Mutating a minibinder against a DUF6457 domain-containing protein

The target is a DUF6457 domain-containing protein from Micrococcales.

Target sequence: MSNQHLPPDALDDWLAGVSDLYGLDGVTTAETTVVLDVARDVSRGVARPAAPLTTYLLGLAVGQAVAAGEDVGAATARLAREVTDLALARPEAGASDPGTPDGERP

Starting binder: SEREELERSLRYARIMMRLFELGLAQIAQRLVAAAEAREAAERRGDEEGRRRAEEEDAKLRRLRVEREAKLRRYREWARRLEEALARQ

Folding the sequences together gives this model.
């Protein structure tokens, strides 16, 4: 058996339980993949602590779109792409790198 | 060590048991709300409201069955981990 102490479905079960706790309909594998990709792209393109905070804001934005009648999967994909496009463009907009020494990172 | 791994797994299994117990309590509250919504829609002759409440009830009852099965599996896993730790 693997050295992992978690069962194979541990993440899915966790998300199912949390969805129940909040009275939500849950998430699909496609939606979790999209959200994890956002977290990765924001972490790389912006900053590590921005990743969980951005996915939280994404959830709020998806909730507003669904309340306005949009399909949850469609809203998730659309809003995730919008923020990912910005996060990945930051290295290009990072034209400040070559000409602006910056110690803002601690 | 093997003992430390079993202890971590048992702690996780117990967390999942508690989470599903809380989730089932929430599902029960939503079932009550769906029954109340159906009755209110019937009193005002709102056929669409009645249908939505019945669909919510059916969804929640199916979800409850699925979550009860997950809770039983985590309870069984926790018992097996406890037995394994007792053999350490």
């Amino acid at each position: 058996m693997s050295n992992q102490h978690l069962p194979p479905d541990a993440l899915d079960d966790w998300l199912a339980g949390v969805s129940d706790l909040y009275g939500l309909d849950g998430v699909t594998t496609a939606e979790t993949t999209v959200v994890l990709d956002v977290a990765r792209d924001v972490s790389r393109g912006v900053a590590r602590p921005a990743a969980p905070l951005t996915t939280y804001l994404l959830g709020l934005a998806v909730g507003q779109a669904v309340a306005a009648g949009e399909d949850v999967g469609a809203a998730t994909a659309r809003l995730a792409r919008e923020v990912t496009d910005l996060a990945l463009a930051r290295p290009e907009a990072g034209a400040s790198d070559p000409g602006t020494p910056d110690g803002e990172r601690p | 060590s093997e003992r430390e791994e079993l202890e971590r797994s048992l702690r996780y299994a117990r967390i999942m048991m508690r989470l599903f117990e809380l989730g089932l309590a929430q599902i029960a509250q939503r079932l009550v709300a769906a029954a109340e919504a159906r009755e209110a829609a019937e009193r005002r002759g709102d056929e669409e409201g009645r249908r939505r409440a019945e669909e919510e009830d059916a969804k929640l009852r199916r979800l409850r069955v699925e979550r009860e099965a997950k809770l039983r599996r985590y309870r069984e896993w926790a018992r097996r981990l406890e037995e394994a730790l007792a053999r350490q």

All structures and binding effects described here are predicted by computation, and none is measured in the laboratory.

1. The binding prediction for L to F at position 19 with F to H at position 20 is a large loss against the starting design, our reference. On the binder's first helix, L19 lies against target W14, G17, V18 and L21, and F20 against target D13 and G17. The variant cannot be placed reliably, perhaps because a bulkier ring and a more polar one fit this largely greasy patch poorly.

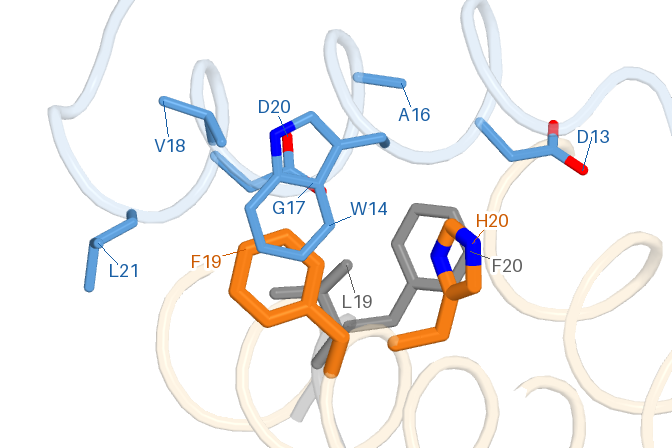
L to F at position 19 and F to H at position 20 near target W14, G17 and L21, with old side chains gray, new ones orange and target residues blue. In every panel, a dashed line is a polar contact in that particular model; the text follows the consensus of the predictions, so the two can differ.

2. With E to S at position 2 and K to R at position 59, the binder is expected to bind about as tightly. Position 2 stays clear of the target, and on the second helix either base at 59 forms a salt bridge to target D25. The reference stands.

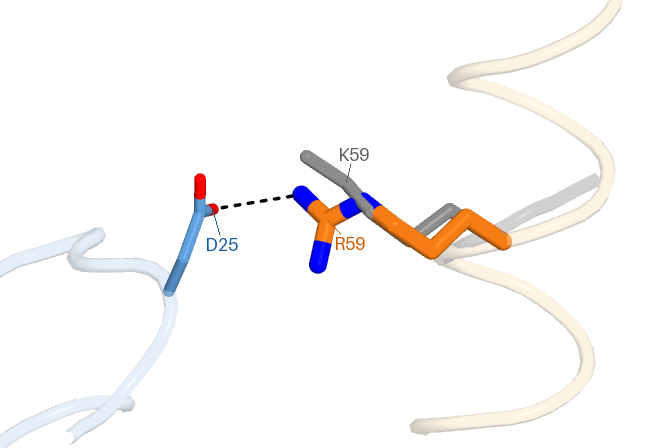
K to R at position 59, with target D25.

3. Predicted engagement wanes sharply with R to K at position 67 and W to Y at position 77. The lysine keeps the salt bridge to target D20 but gives up arginine's packing on A16 and D20. The tyrosine still meets target P7 and adds backbone hydrogen bonds to H5 and L6, yet binder Y12, L19 and F20 all lose some packing.

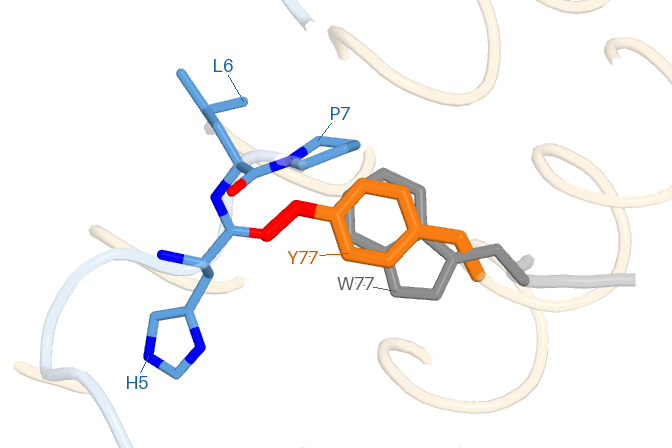
W to Y at position 77, with target H5, L6 and P7.

4. In the model, R to L at position 30 with R to N at position 67 makes the binder far less sticky. Binder R30 normally hydrogen-bonds to the target's G23 backbone and pairs with D25, while R67 pairs with D20. Neutral replacements cannot supply these salt bridges, which may be why no convincing complex emerges.

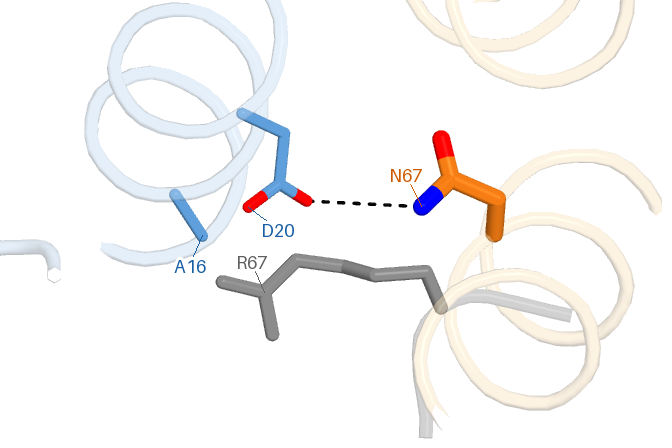
R to N at position 67, with target A16 and D20.

5. According to the structural model, K to Y at position 59 with R to M at position 67 greatly decreases binding. The binder's position becomes uncertain, plausibly because both mutations remove positive partners for target aspartates, D25 and D20 respectively.

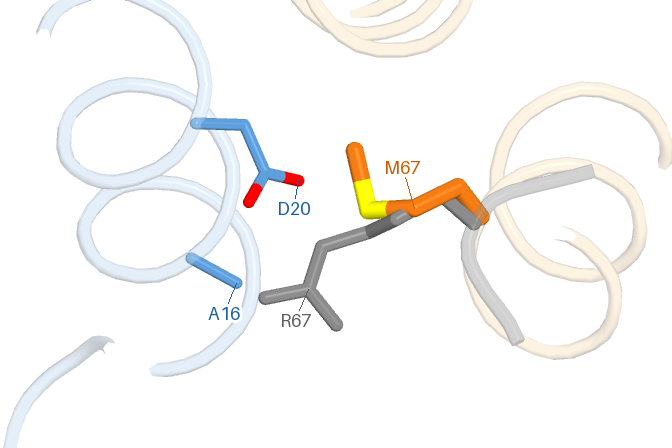
R to M at position 67, with target A16 and D20.

6. R to Y at position 30 with Y to A at position 74 is predicted to be strongly unfavorable. There is no dependable complex to inspect, but tyrosine lacks the charge that pairs with target D25, and alanine cannot replace the hydrogen bond and packing of binder Y74 on target D13.

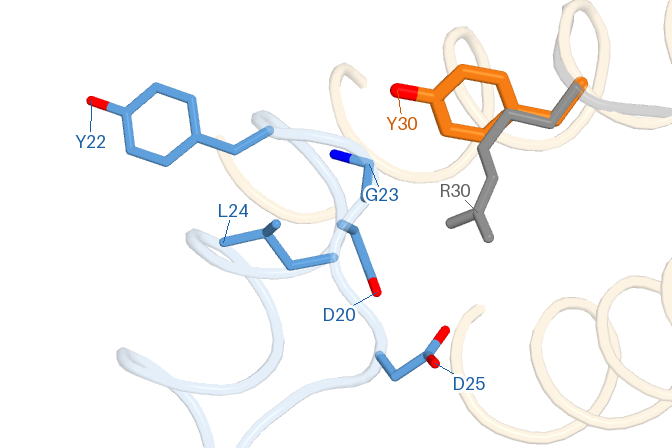
R to Y at position 30, with the variant laid onto the earlier design's pose near target G23 and D25.

7. The computed verdict on R to M at position 8 with R to Y at position 67 is a heavy loss. In the reference, R8 rests on target H5 and R67 pairs with target D20. The variant finds no clear binding mode, and the missing charges could be responsible, since the target is acidic here.

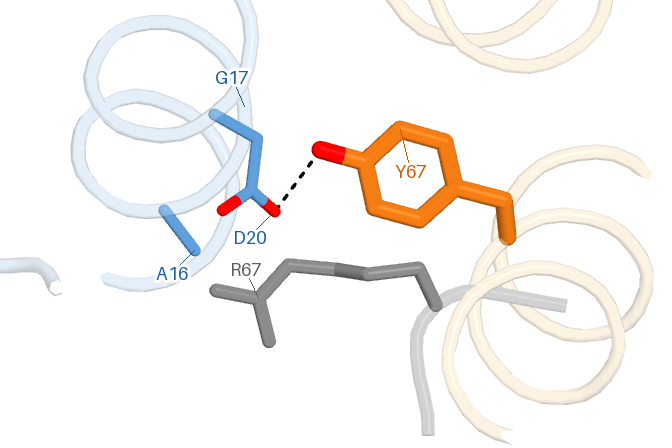
R to Y at position 67, with target A16, G17 and D20.

8. With F to L at position 20 and R to K at position 30, the binder is expected to bind much less tightly. Though both mutations look conservative, the docking becomes unreliable. Leucine may cover target G17 less well than a flat ring, and lysine may struggle to span target G23 and D25 as arginine's branched tip does.

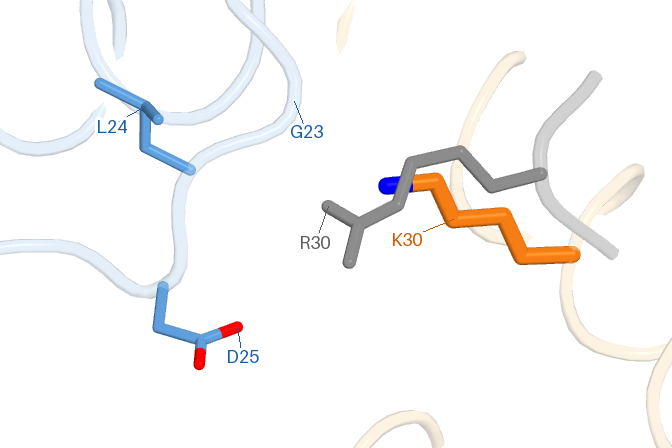
R to K at position 30, with target G23, L24 and D25.

9. Modelled engagement falls steeply with Y to G at position 12 and R to Y at position 67. The ring at 12 covers target L6, P7 and A10, whereas glycine only grazes L6 and probably loosens the helix. Binder Y67 hydrogen-bonds to target D20 in place of the salt bridge, and binder K59 loses its bridge to D25. The starting design remains the reference.

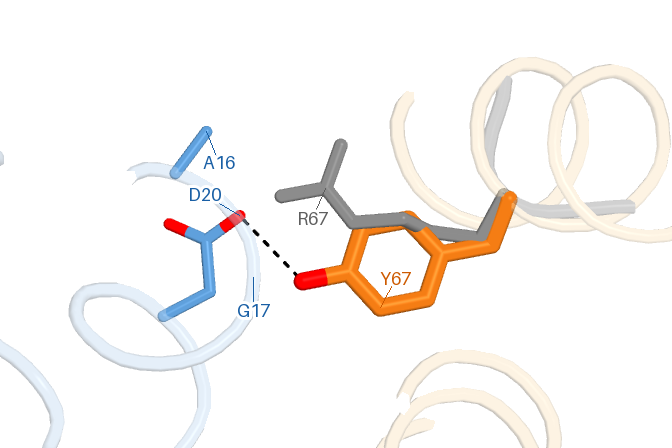
R to Y at position 67, with the old binder laid onto the new pose near target A16, G17 and D20.

10. In the model, Y to F at position 12 with R to D at position 73 makes the binder stickier. Phenylalanine still packs on target L6 and A10, without tyrosine's hydrogen bond to the A10 backbone, so the hydroxyl seems dispensable. Position 73 has no steady contact either way, but nearby binder K70 gains a salt bridge to target D9 and packing on D13. Either mutation could be responsible, and both pass into the new reference.

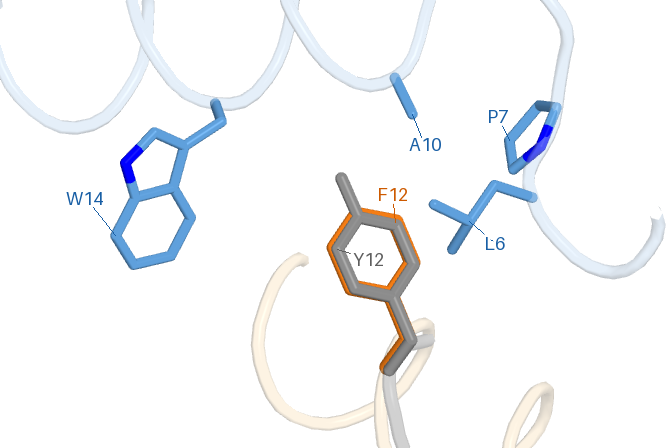
Y to F at position 12, with target L6, P7, A10 and W14.

11. According to the structural model, I to F at position 15 with Q to K at position 26 decreases binding. The phenylalanine reaches target W14, which isoleucine only brushes in this reference. However, the lysine moves from glutamine's place on target L21 over to G23, and binder L19 loses target V18, suggesting a poorer overall fit.

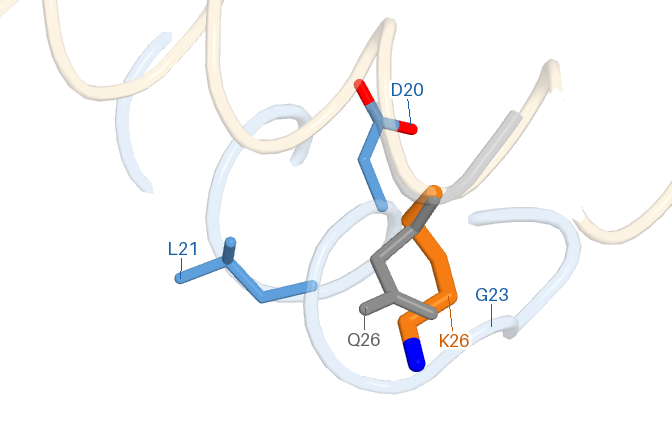
Q to K at position 26, with target D20, L21 and G23.

12. L to M at position 19 with Q to F at position 26 is predicted to be unfavorable. Methionine keeps target W14, G17 and L21 but misses V18, while phenylalanine rests on L21 as glutamine does. Binder R30 also loses its salt bridge to target D25, which may contribute.

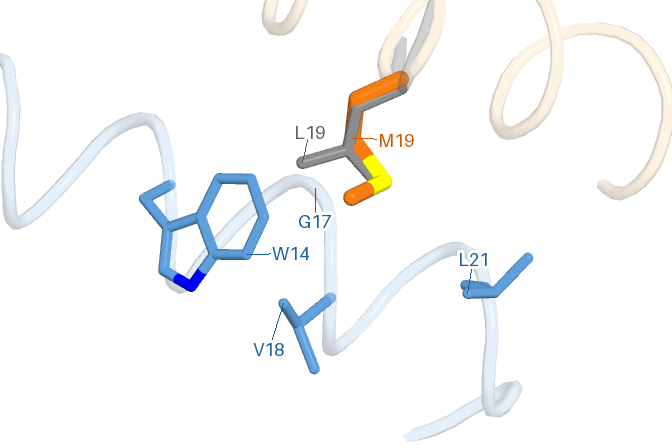
L to M at position 19, with target W14, G17, V18 and L21.

13. The binding prediction for L to M at position 22 with R to N at position 67 is a large loss. Either side chain at 22 packs on target L21, but the short, neutral asparagine offers target D20 only a hydrogen bond. Binder R30 also lets go of target G23 and D25, hinting that the arginine anchors depend on each other.

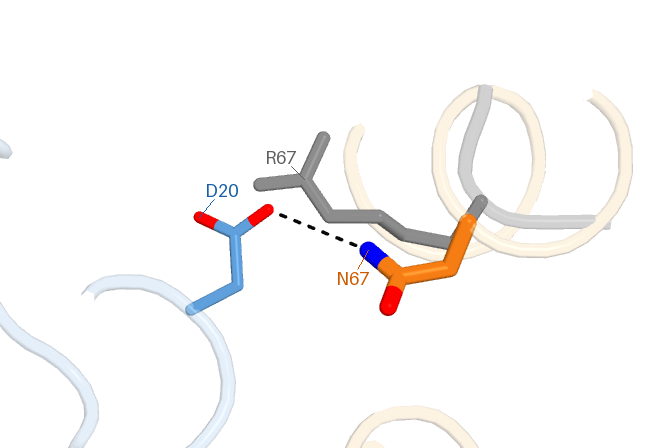
R to N at position 67, with the old binder laid onto the new pose near target D20.

14. With M to R at position 16 and R to K at position 30, the binder is expected to bind far less tightly. No trustworthy complex forms. Binder M16 packs on target D13 and W14, where a charge may be costly to bury, and the arginine holding target G23 and D25 is gone too.

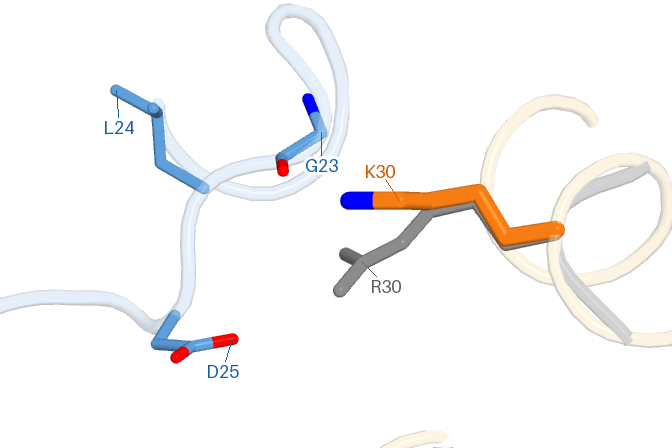
R to K at position 30, with the variant laid onto the earlier design's pose near target G23, L24 and D25.

15. Predicted engagement intensifies with R to K at position 8 and L to W at position 63. In this reference R8 has no steady contact, whereas the lysine settles on target H5, joined by binder S9. Leucine at 63 only skims target D20, while the larger tryptophan packs on D25. Added coverage at both ends of the site may explain the gain, and this variant becomes the reference.

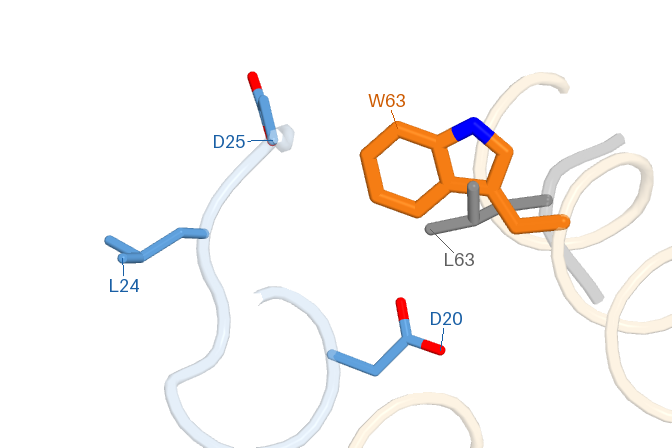
L to W at position 63, with target D20, L24 and D25.

16. In the model, R to K at position 30 with A to E at position 58 leaves the binder much less sticky. Lysine retains the hydrogen bond to the target's G23 backbone but loses the packing there and the D25 salt bridge. Position 58 makes no steady contact, so the lysine is the likelier cause, although extra negative charge could also matter.

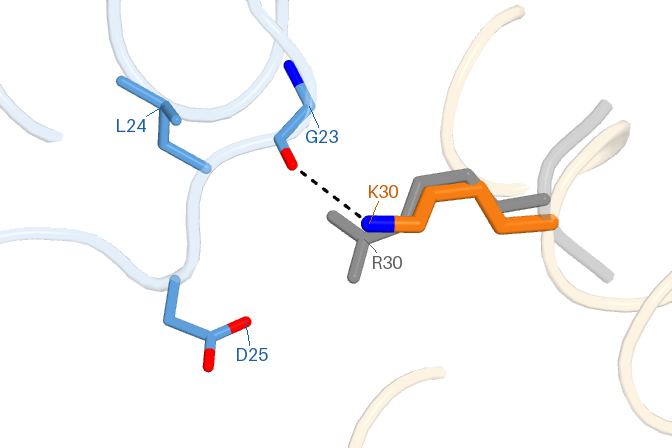
R to K at position 30, with target G23, L24 and D25.

17. According to the structural model, Q to Y at position 26 with Y to E at position 74 severely decreases binding. The arrangement of the chains is uncertain. Binder Q26 normally touches target L21, while Y74 packs on target P7 and hydrogen-bonds to D13, an acid that would probably repel glutamate.

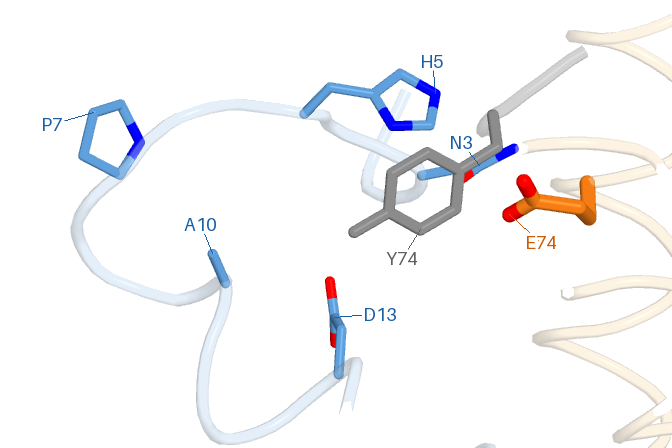
Y to E at position 74, with target P7, A10 and D13.

18. R to K at both positions 30 and 67 is predicted to be strongly unfavorable. Binder K30 loses steady contact with the target, and K67 keeps the D20 salt bridge without the packing. Charge is unchanged, so arginine's reach and shape seem to matter.

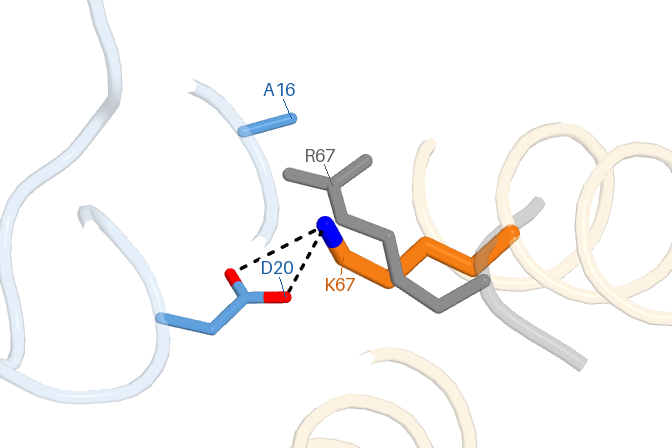
R to K at position 67, with target A16 and D20.

The best design is variant 15, carrying R to K at position 8, Y to F at position 12, L to W at position 63 and R to D at position 73. It is predicted to bind far better than the start, with a confidently modelled interface.

Final binder: SEREELEKSLRFARIMMRLFELGLAQIAQRLVAAAEAREAAERRGDEEGRRRAEEEDAKLRRWRVEREAKLRDYREWARRLEEALARQ

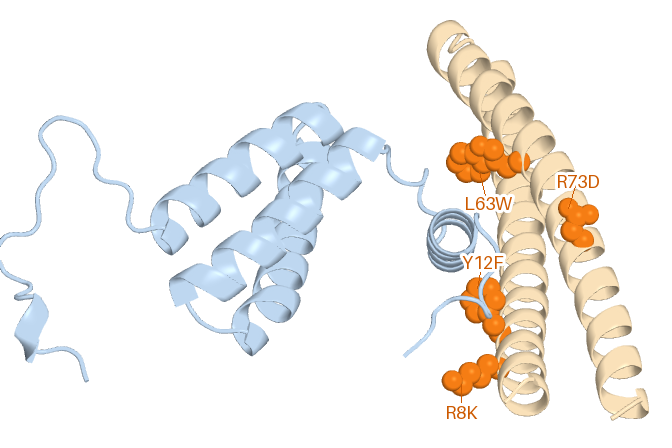
The final complex, with the target pale blue, the binder pale orange and side chains that differ from the start as orange spheres.

For this target, the predictions favor a hydrophobic binder face bordered by bases, though paired mutations leave each preference an inference. On the first helix, that means an aromatic ring at 12 for target L6, P7 and A10, and M16, L19 and F20 over the target helix from D13 to L21. Arginine is favored at 30 for target G23 and D25, and at 67 for target D20: every variant replacing either fares far worse, even with lysine.

Around these anchors, the models favor lysine or arginine at 59 for target D25, and binder K70 and Y74 for target D13. Lysine at 8 and tryptophan at 63, together, extend the contact at target H5 and D25. The predictions argue against stripping the ring from 12, adding polarity to the hydrophobic face, neutralizing the partners of the target's aspartates, or putting an acid opposite target D13.